# Nanobody substitutions against UPF0102 protein CMI18_13130 from Opitutae

Target sequence: MNPLNPLRALRFFIEAISGRRNFLNLTASEKGRLGEREAERHLKKKGFRIVKRNWRKGHDEIDLICRDQETLVFVEVRTRKDKALVSGYHSVTPKKKRALLRVCKGYLRSRRKYVQHYRFDLVEVRWLEDGKVACLHYENVALFPNRSH

Starting nanobody, numbered sequentially along the chain: QVQLQESGGGLVQPGGSLRLSCAASGLIFRIRTVGWFRQAPGKEREFVAMIRVRRGSTDYADSVKGRFTISRDNGKNTVYLQMDSLKPEDTAVYYCAAAEPYVLGDVPPEFFQSWGQGTQVTVSS

Predicted complex (target, then binder):
């Protein structure tokens, strides 16, 4: 059992751009990868620099680690259908928040230099009925409970 | 708890100009995106323009690019829509809307949590 490799994901992405009807044939994993690519495009357009993708420690993962000027930004990407009723920070469970906190702190500890400015952002990507996509970017979502702001 | 109040609508001849205002009150510190939508008789509400209020970036529907300009007034918690070179197809009720997240991409109305009552713009000879 092999995860979908980058070449197949790229091929499906090309097919989706060329023909909107191919979106209906994408697996959940393929939709997730396209959602992460769209979030990355949005963040780069806003001037973020991508530092790491899909960084892991143990069983925990964060989708993107970026820089917004002097600030290190941990980004979780959520891909949702247009009809999703729950959005934003309400869609992240306490269990998921604990996992995200572990992985983000793990990354901070792994740095050779002290990281003075960091935050957590949530990007929600929604696939619309006409094949277009919308991004909802929530900055500075609560994750680090002992931070003075 | 955000309240929005539109003003500035009216009757104008083709080629004319109007400036719409959206004054915001209440818990406005949570708002990251303010947008304008419009609804013509018998049509669905459509996106016109939006501004990410803290970052200042903007987006426009293709049909209004180069003619409409969205901006904000830091001191009065007001967002403006300057509408130039108005055409009969711009006739609609214009609504101001606000959202807590930054909103990007093609944007259906349900991504906005707060709405004004609307102001009529009529472009007629």
């Amino acid at each position: 059992m092999n995860p979908l490799n980058p070449l197949r994901a790229l091929r499906f992405f090309i097919e989706a751009i060329s023909g909107r009807r191919n979106f209906l044939n994408l697996t959940a994993s393929e939709k997730g990868r396209l959602g992460e690519r769209e979030a990355e495009r949005h963040l780069k357009k806003k001037g973020f620099r991508i530092v790491k993708r899909n960084w892991r420690k143990g069983h925990d993962e964060i989708d993107l680690i970026c820089r917004d000027q002097e600030t290190l930004v941990f980004v979780e990407v959520r891909t949702r259908k247009d009809k999703a009723l729950v959005s934003g920070y309400h869609s992240v469970t306490p269990k998921k928040k604990r996992a995200l906190l572990r992985v983000c702190k793990g990354y901070l500890r792994s740095r050779r230099k002290y990281v003075q400015h960091y935050r957590f952002d949530l990007v929600e990507v929604r696939w619309l009925e006409d094949g277009k996509v919308a991004c909802l970017h929530y900055e500075n979502v609560a994750l680090f409970p002992n931070r003075s702001h | 708890q955000v309240q929005l109040q539109e003003s500035g609508g009216g009757l104008v001849q083709p080629g004319g100009s109007l400036r719409l205002s959206c004054a915001a009150s209440g818990l406005i510190f949570r708002i990251r995106t303010v947008g304008w939508f419009r609804q013509a008789p018998g049509k669905e509400r459509e996106f016109v323009a939006m501004i990410r209020v803290r970052r200042g970036s903007t987006d426009y529907a293709d049909s209004v690019k180069g003619r409409f300009t969205i901006s904000r007034d830091n001191g009065k918690n007001t967002v403006y829509l300057q509408m130039d070179s108005l055409k009969p197809e711009d006739t609609a009720v214009y609504y101001c809307a606000a959202a807590e997240p930054y909103v990007l991409g093609d944007v259906p109305p349900e991504f906005f949590q707060s709405w004004g009552q609307g102001t009529q713009v009529t472009v007629s000879s």

All structures and binding effects described here are predicted by computation, and none has been measured.

## CDR2 and the first half of CDR3

In round 1, R55Y+P101K is compared with the starting nanobody, the initial parent sequence, and its predicted binding is judged worse. The substitutions replace a cationic CDR2 residue with an aromatic one and a rigid CDR3 proline with a flexible lysine. Neither molecule can be placed reliably on the target, so contacts offer no explanation.

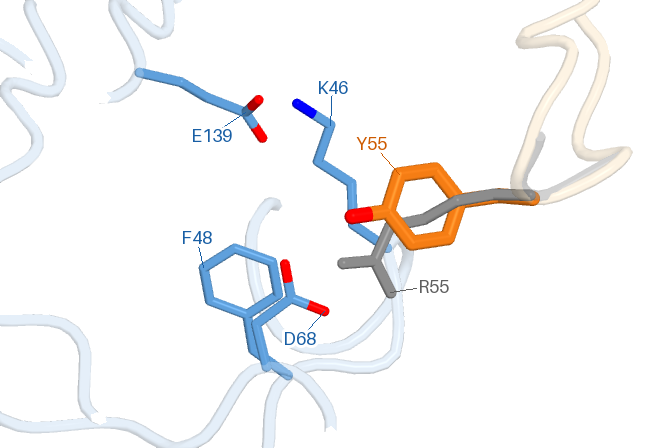
R55Y near target K46, F48, D68 and E139, with the old binder laid onto the new pose, the old side chain gray, the new one orange and target residues blue. Each close-up shows one of several predicted models, with close polar atoms joined by dashes; the text goes by what most predictions agree on, which may be fewer bonds.

As for P101K+L104R in round 2, the binder is expected to bind worse than the parent sequence. Both substitutions add positive charge to CDR3, and the binding position remains uncertain. P101K is common to both variants so far, which makes it a suspect, although it has not been tested alone.

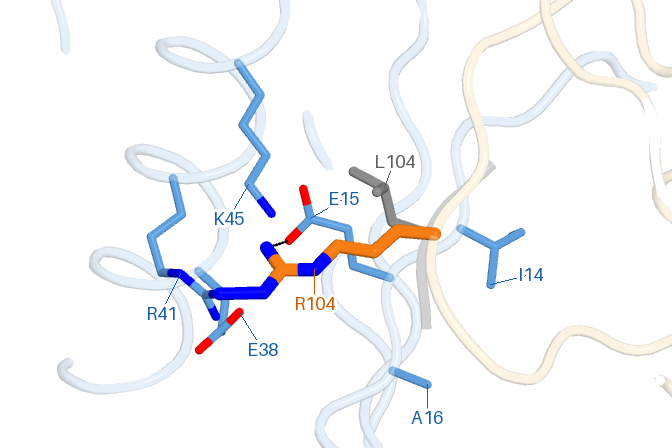
L104R near target E15, E38, R41 and K45, with the old binder laid onto the new pose.

In round 3, the modelled interaction made by R55Y+V103I gains strength over the parent sequence, and a well-defined pose emerges. Binder Y55 lies against target K46, in a helix, and hydrogen-bonds to target E139, in a loop. Tyrosine plausibly suits this spot because its ring can rest on the lysine's hydrocarbon stem while its hydroxyl reaches the carboxylate. Binder I103 only grazes target C135 and L136. The individual contributions are not separated, and both substitutions enter the parent sequence.

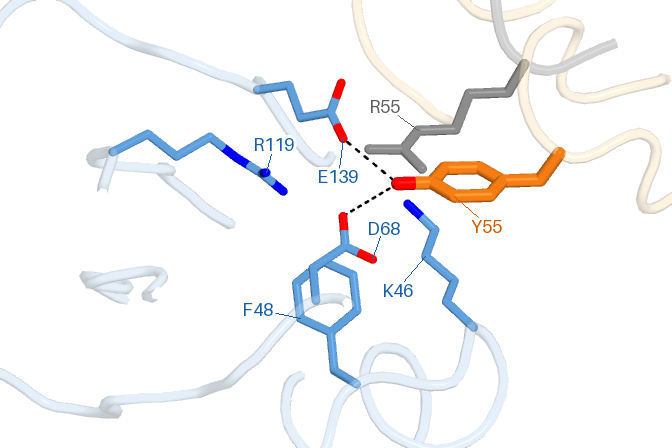
R55Y with target K46, F48, D68, R119 and E139.

Round 4 assesses Y55R+Y102F, and its predicted binding is judged far worse, with no reliable pose remaining. In the parent sequence, binder Y55 spans target K46 and E139, while binder Y102 rests on E139 and forms a main-chain hydrogen bond with target H137. Restoring arginine at 55 may set a positive charge against K46, and phenylalanine at 102 lacks a hydroxyl for this polar neighborhood. Either could contribute, and neither is kept.

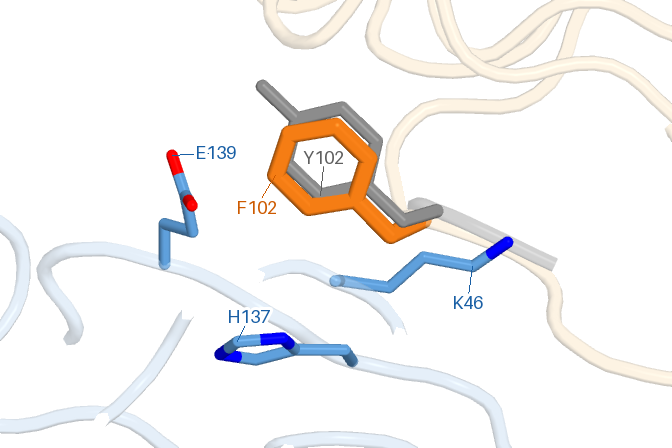
Y102F with target K46, H137 and E139.

With Y102S in round 5, the binder is predicted to bind about as well as before. Serine gives up the packing on target E139 but hydrogen-bonds to target K46 and preserves the main-chain bond to target H137. Binder D106 also gains a salt bridge with target K132. A ring at 102 thus appears dispensable in this background, perhaps because the backbone does much of the work and the new polar contacts compensate. The parent sequence retains Y102.

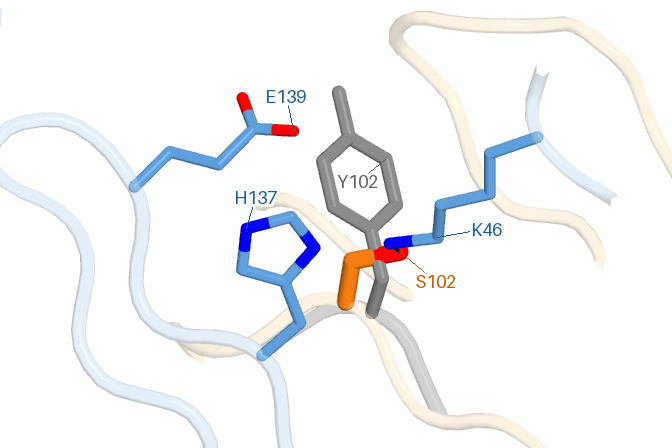
Y102S with target K46, H137 and E139.

## CDR3 along the target's strands and helix, with CDR1

In round 6, the computed interaction made by P108R gains greatly in strength over the parent sequence. Proline and arginine both lie against target L128, so that contact does not explain the gain. The differences appear elsewhere in CDR3: binder I103 now packs against target L136, and binder D106 forms a main-chain hydrogen bond with target V133. Removing the proline may let the loop settle more fully along this strand, with arginine's long stem still covering the leucine. P108R is carried forward.

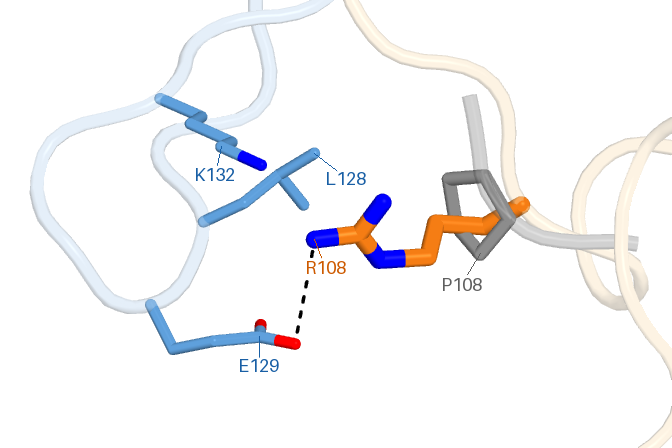
P108R with target L128, E129 and K132.

Round 7 compares R32Q+L104R with the updated parent sequence, and its predicted binding is judged better. In CDR1, a salt bridge from binder position 32 to target E139 becomes a hydrogen bond. In CDR3, R104 keeps the leucine's packing on target H42 and its main-chain bond to target C135, while adding a hydrogen bond to H42 and packing against target K45. These additions may outweigh the like charge on K45. Binder Y102 gains contact with H42, losing its packing on target H137 and its contacts with E139. Both substitutions are retained, though this round cannot divide the credit.

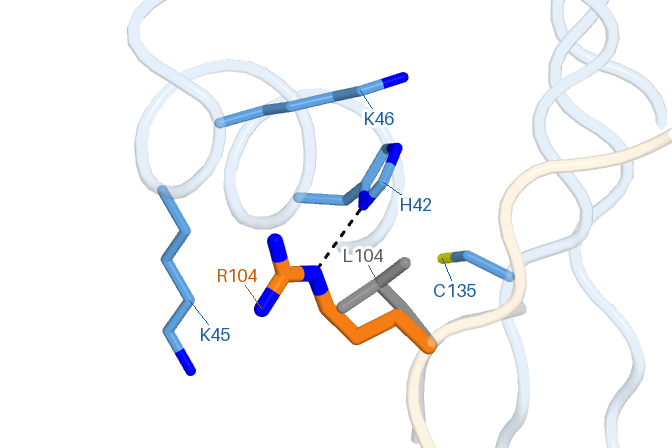
L104R with target H42, K45, K46 and C135.

## The patch around target E139 and the strand face

As for Y55I in round 8, the binder is expected to bind worse. Tyrosine packs against target K46 and E139 and hydrogen-bonds to the latter, whereas isoleucine makes no lasting contact with the target. This single substitution shows that Y55 contributes in the model, and suggests that hydrophobicity cannot replace its reach and polar tip. Y55 stays.

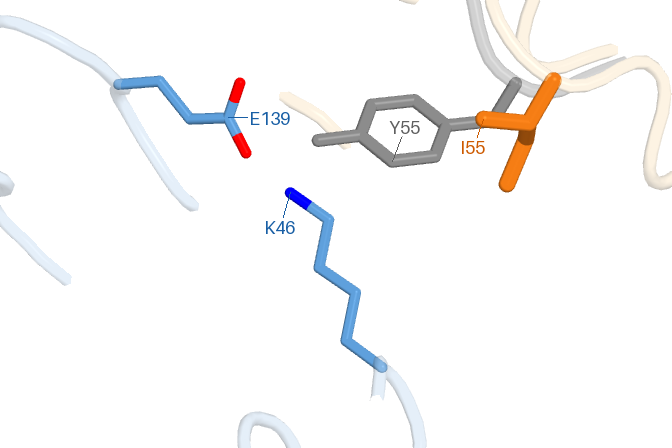
Y55I with target K46 and E139.

In round 9, the modelled interaction made by R54Y+F111M loses a great deal of strength against the parent sequence. Binder R54 forms a salt bridge with target E139, while the tyrosine replacing it finds no stable partner. Binder F111 covers target R126, L128, A134 and L136, a largely nonpolar surface on the strands, of which methionine reaches only A134 and L136. The pose shifts, and binder D106 leaves L128. Lost charge pairing and reduced coverage are both plausible causes, and the variant is set aside.

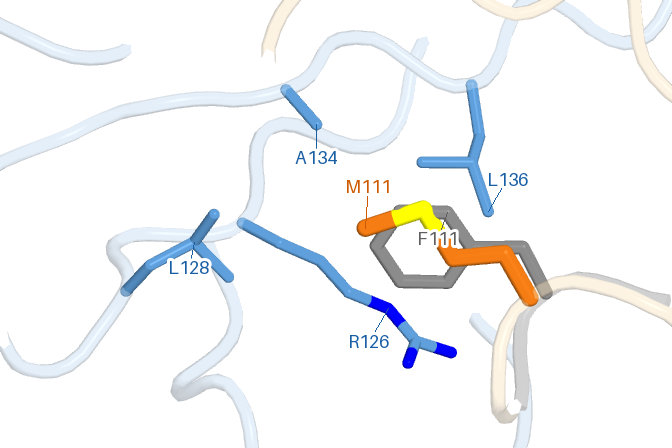
F111M with target R126, L128, A134 and L136.

Round 10 evaluates Q32E+Y102K, and its predicted binding is judged far worse, without a dependable pose. In the parent sequence, binder Q32 hydrogen-bonds to target E139, and binder Y102 sits against target H42 and K46 while pairing its backbone with target H137. Glutamate at 32 would face another carboxylate, and lysine at 102 would lie near another lysine. Repulsion at either site could account for the result, and neither substitution is adopted.

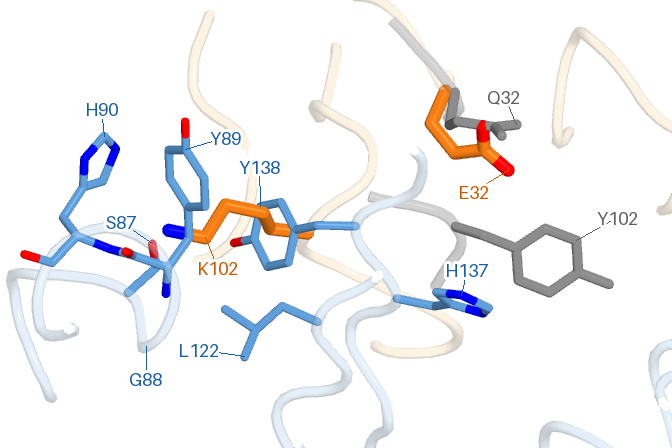
Q32E+Y102K laid onto the earlier design's pose, with target Y89, H90, L122, H137 and Y138.

With G105M+E110D in round 11, the binder is predicted to bind far worse and again cannot be positioned reliably. Binder G105 lightly brushes target V133 and A134, and binder E110 has no persistent target contact, so lost contacts explain little. Glycine lies between binder residues 104 and 106, both of which bond to the target's main chain, and a side chain here might crowd the strand or disturb the loop's shape. An effect of E110D cannot be excluded. The parent sequence is unchanged.

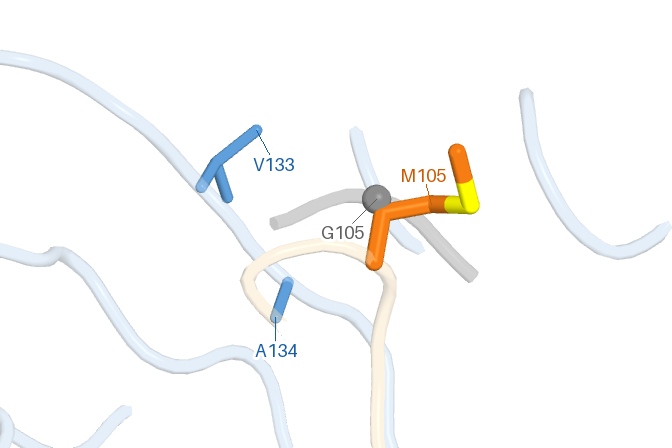
G105M laid onto the earlier design's pose, with target V133 and A134.

In round 12, the computed interaction made by Y55H+I103W is much weaker than that of the parent sequence. The shorter histidine only skims target K46 and E139 and loses the tyrosine's hydrogen bond. Tryptophan packs on target L136, where the parent's isoleucine merely brushes target C135, and binder Q32 gains packing on E139 and a bond to the backbone of target H137. However, the main-chain bonds from binder R104 to C135 and from binder D106 to target V133 disappear, as does D106's packing on target L128. The bulky indole may be prying CDR3 off the strand, although the substitutions are not separated. Both are discarded.

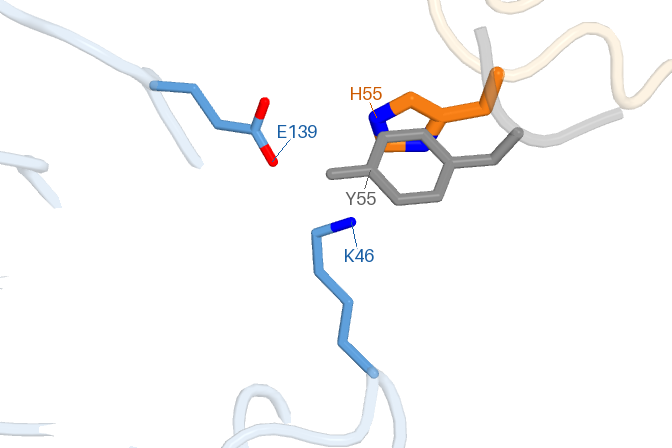
Y55H with target K46 and E139.

## The helix contact and the flanks of CDR3

Round 13 tests the reversion R104L, and its predicted binding is judged far worse. Leucine keeps the packing on target H42 and the main-chain bond to target C135, but loses the hydrogen bond to H42 and the contact with target K45. Relieving the like-charge pairing with K45 evidently does not compensate, so arginine's length and hydrogen-bonding ability appear to matter more. R104 stays, and this result points to L104R as the likely source of the gain in round 7.

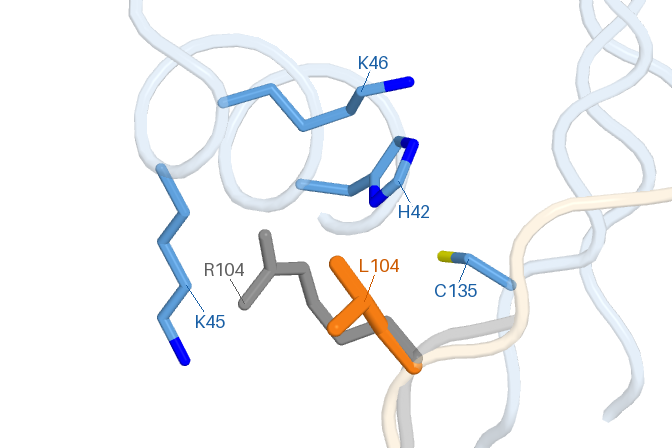
R104L with target H42, K45, K46 and C135.

As for Y55F+Y102Q in round 14, the binder is expected to bind far worse. Phenylalanine lacks the hydroxyl that bonds to target E139, and its ring makes only marginal contact with that residue and target K46. Glutamine at 102 trades packing on target H42 and K46 for hydrogen bonds to K46 and E139, keeping the main-chain bond to target H137. The earlier tolerance of serine at 102 makes the missing hydroxyl at 55 a reasonable suspect, but that result comes from a different background. Both tyrosines remain.

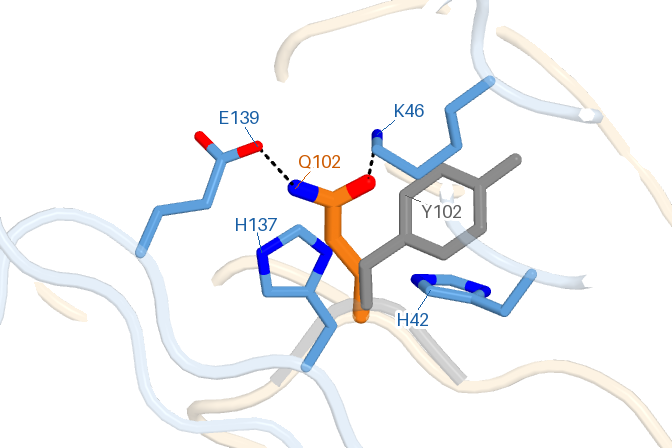
Y102Q with target H42, K46, H137 and E139.

In round 15, the modelled interaction made by E100L+Y102R falls far below that of the parent sequence. Binder position 100 moves from target Y138 to target Y89, while R102 keeps contact with target K46 and the backbone of target H137 but leaves target H42. The pose shifts: binder Y55 loses its packing on K46 and its bond to target E139, and binder P101 comes off H137. As in round 10, a cation near K46 may be unfavorable, though the leucine could also be displacing the loop. Neither is carried forward.

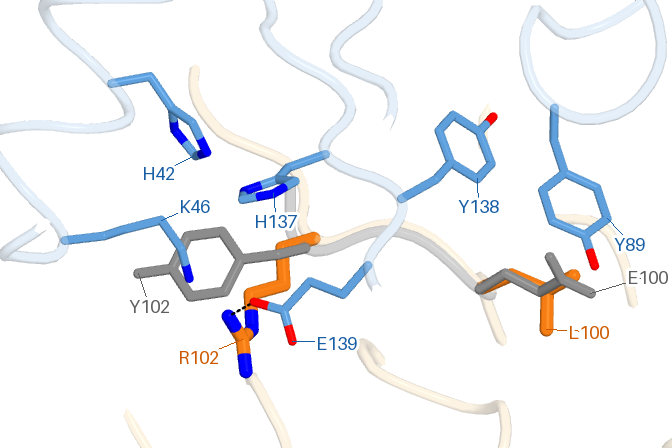
E100L+Y102R with target H42, K46, Y89, H137, Y138 and E139.

Round 16 compares P101Y+R108S with the parent sequence, and its predicted binding is judged far worse. Binder P101 nestles against target L136, H137 and Y138, whereas tyrosine misses H137. Binder R108, which in the current parent both covers target L128 and forms a salt bridge with target D82, gives way to a serine with no stable contact. Binder D106 also leaves L128. New contacts from binder I103, D106 and E110 to target L136, V133 and R126, respectively, do not make up the deficit. The result hints that arginine at 108 offers more than the absence of proline, although P101Y confounds the comparison. The variant is not adopted.

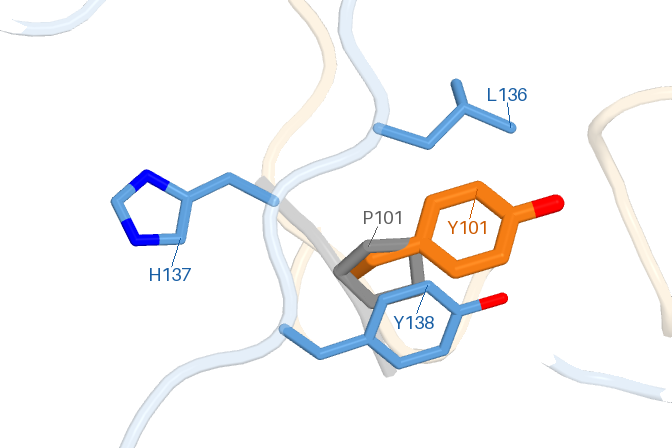
P101Y with target L136, H137 and Y138.

## The complete interface

The best design overall is that of round 7, which carries R32Q+R55Y+V103I+L104R+P108R. It has a confidently modelled interface and is predicted to bind far better than the starting nanobody.

Final sequence: QVQLQESGGGLVQPGGSLRLSCAASGLIFRIQTVGWFRQAPGKEREFVAMIRVRYGSTDYADSVKGRFTISRDNGKNTVYLQMDSLKPEDTAVYYCAAAEPYIRGDVRPEFFQSWGQGTQVTVSS

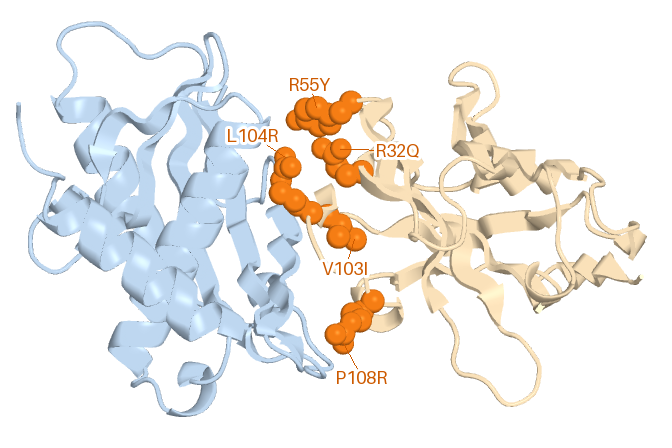
The whole final complex, with the target pale blue, the binder pale orange and side chains that differ from the start shown as orange spheres.

The predictions favor a CDR3 that runs along the target strand, with the backbones of binder residues 102, 104 and 106 bonded to target H137, C135 and V133. Single substitutions give the clearest support to three side chains. Binder position 55 favors tyrosine, bridging target K46 and E139. Position 104 favors arginine, long enough to engage target H42 and K45 despite the nearby positive charge. Position 108 favors arginine over proline, with its stem on target L128 and its charge paired with target D82.

Evidence from paired substitutions is less certain, but favors keeping a broad aromatic residue at binder position 111 over the nonpolar strand face, proline at 101, glutamate at 100 against target Y138, and glycine at 105. Target E139 appears to prefer cationic or hydrogen-bonding partners, supplied by binder R54 and Q32. Position 102 accepts tyrosine or, in an earlier background, serine. On the same tentative basis, the predictions argue against an acid at 32, a cation at 102 and added bulk at 103 or 105, and against any change that pulls the CDR3 backbone away from the target strand.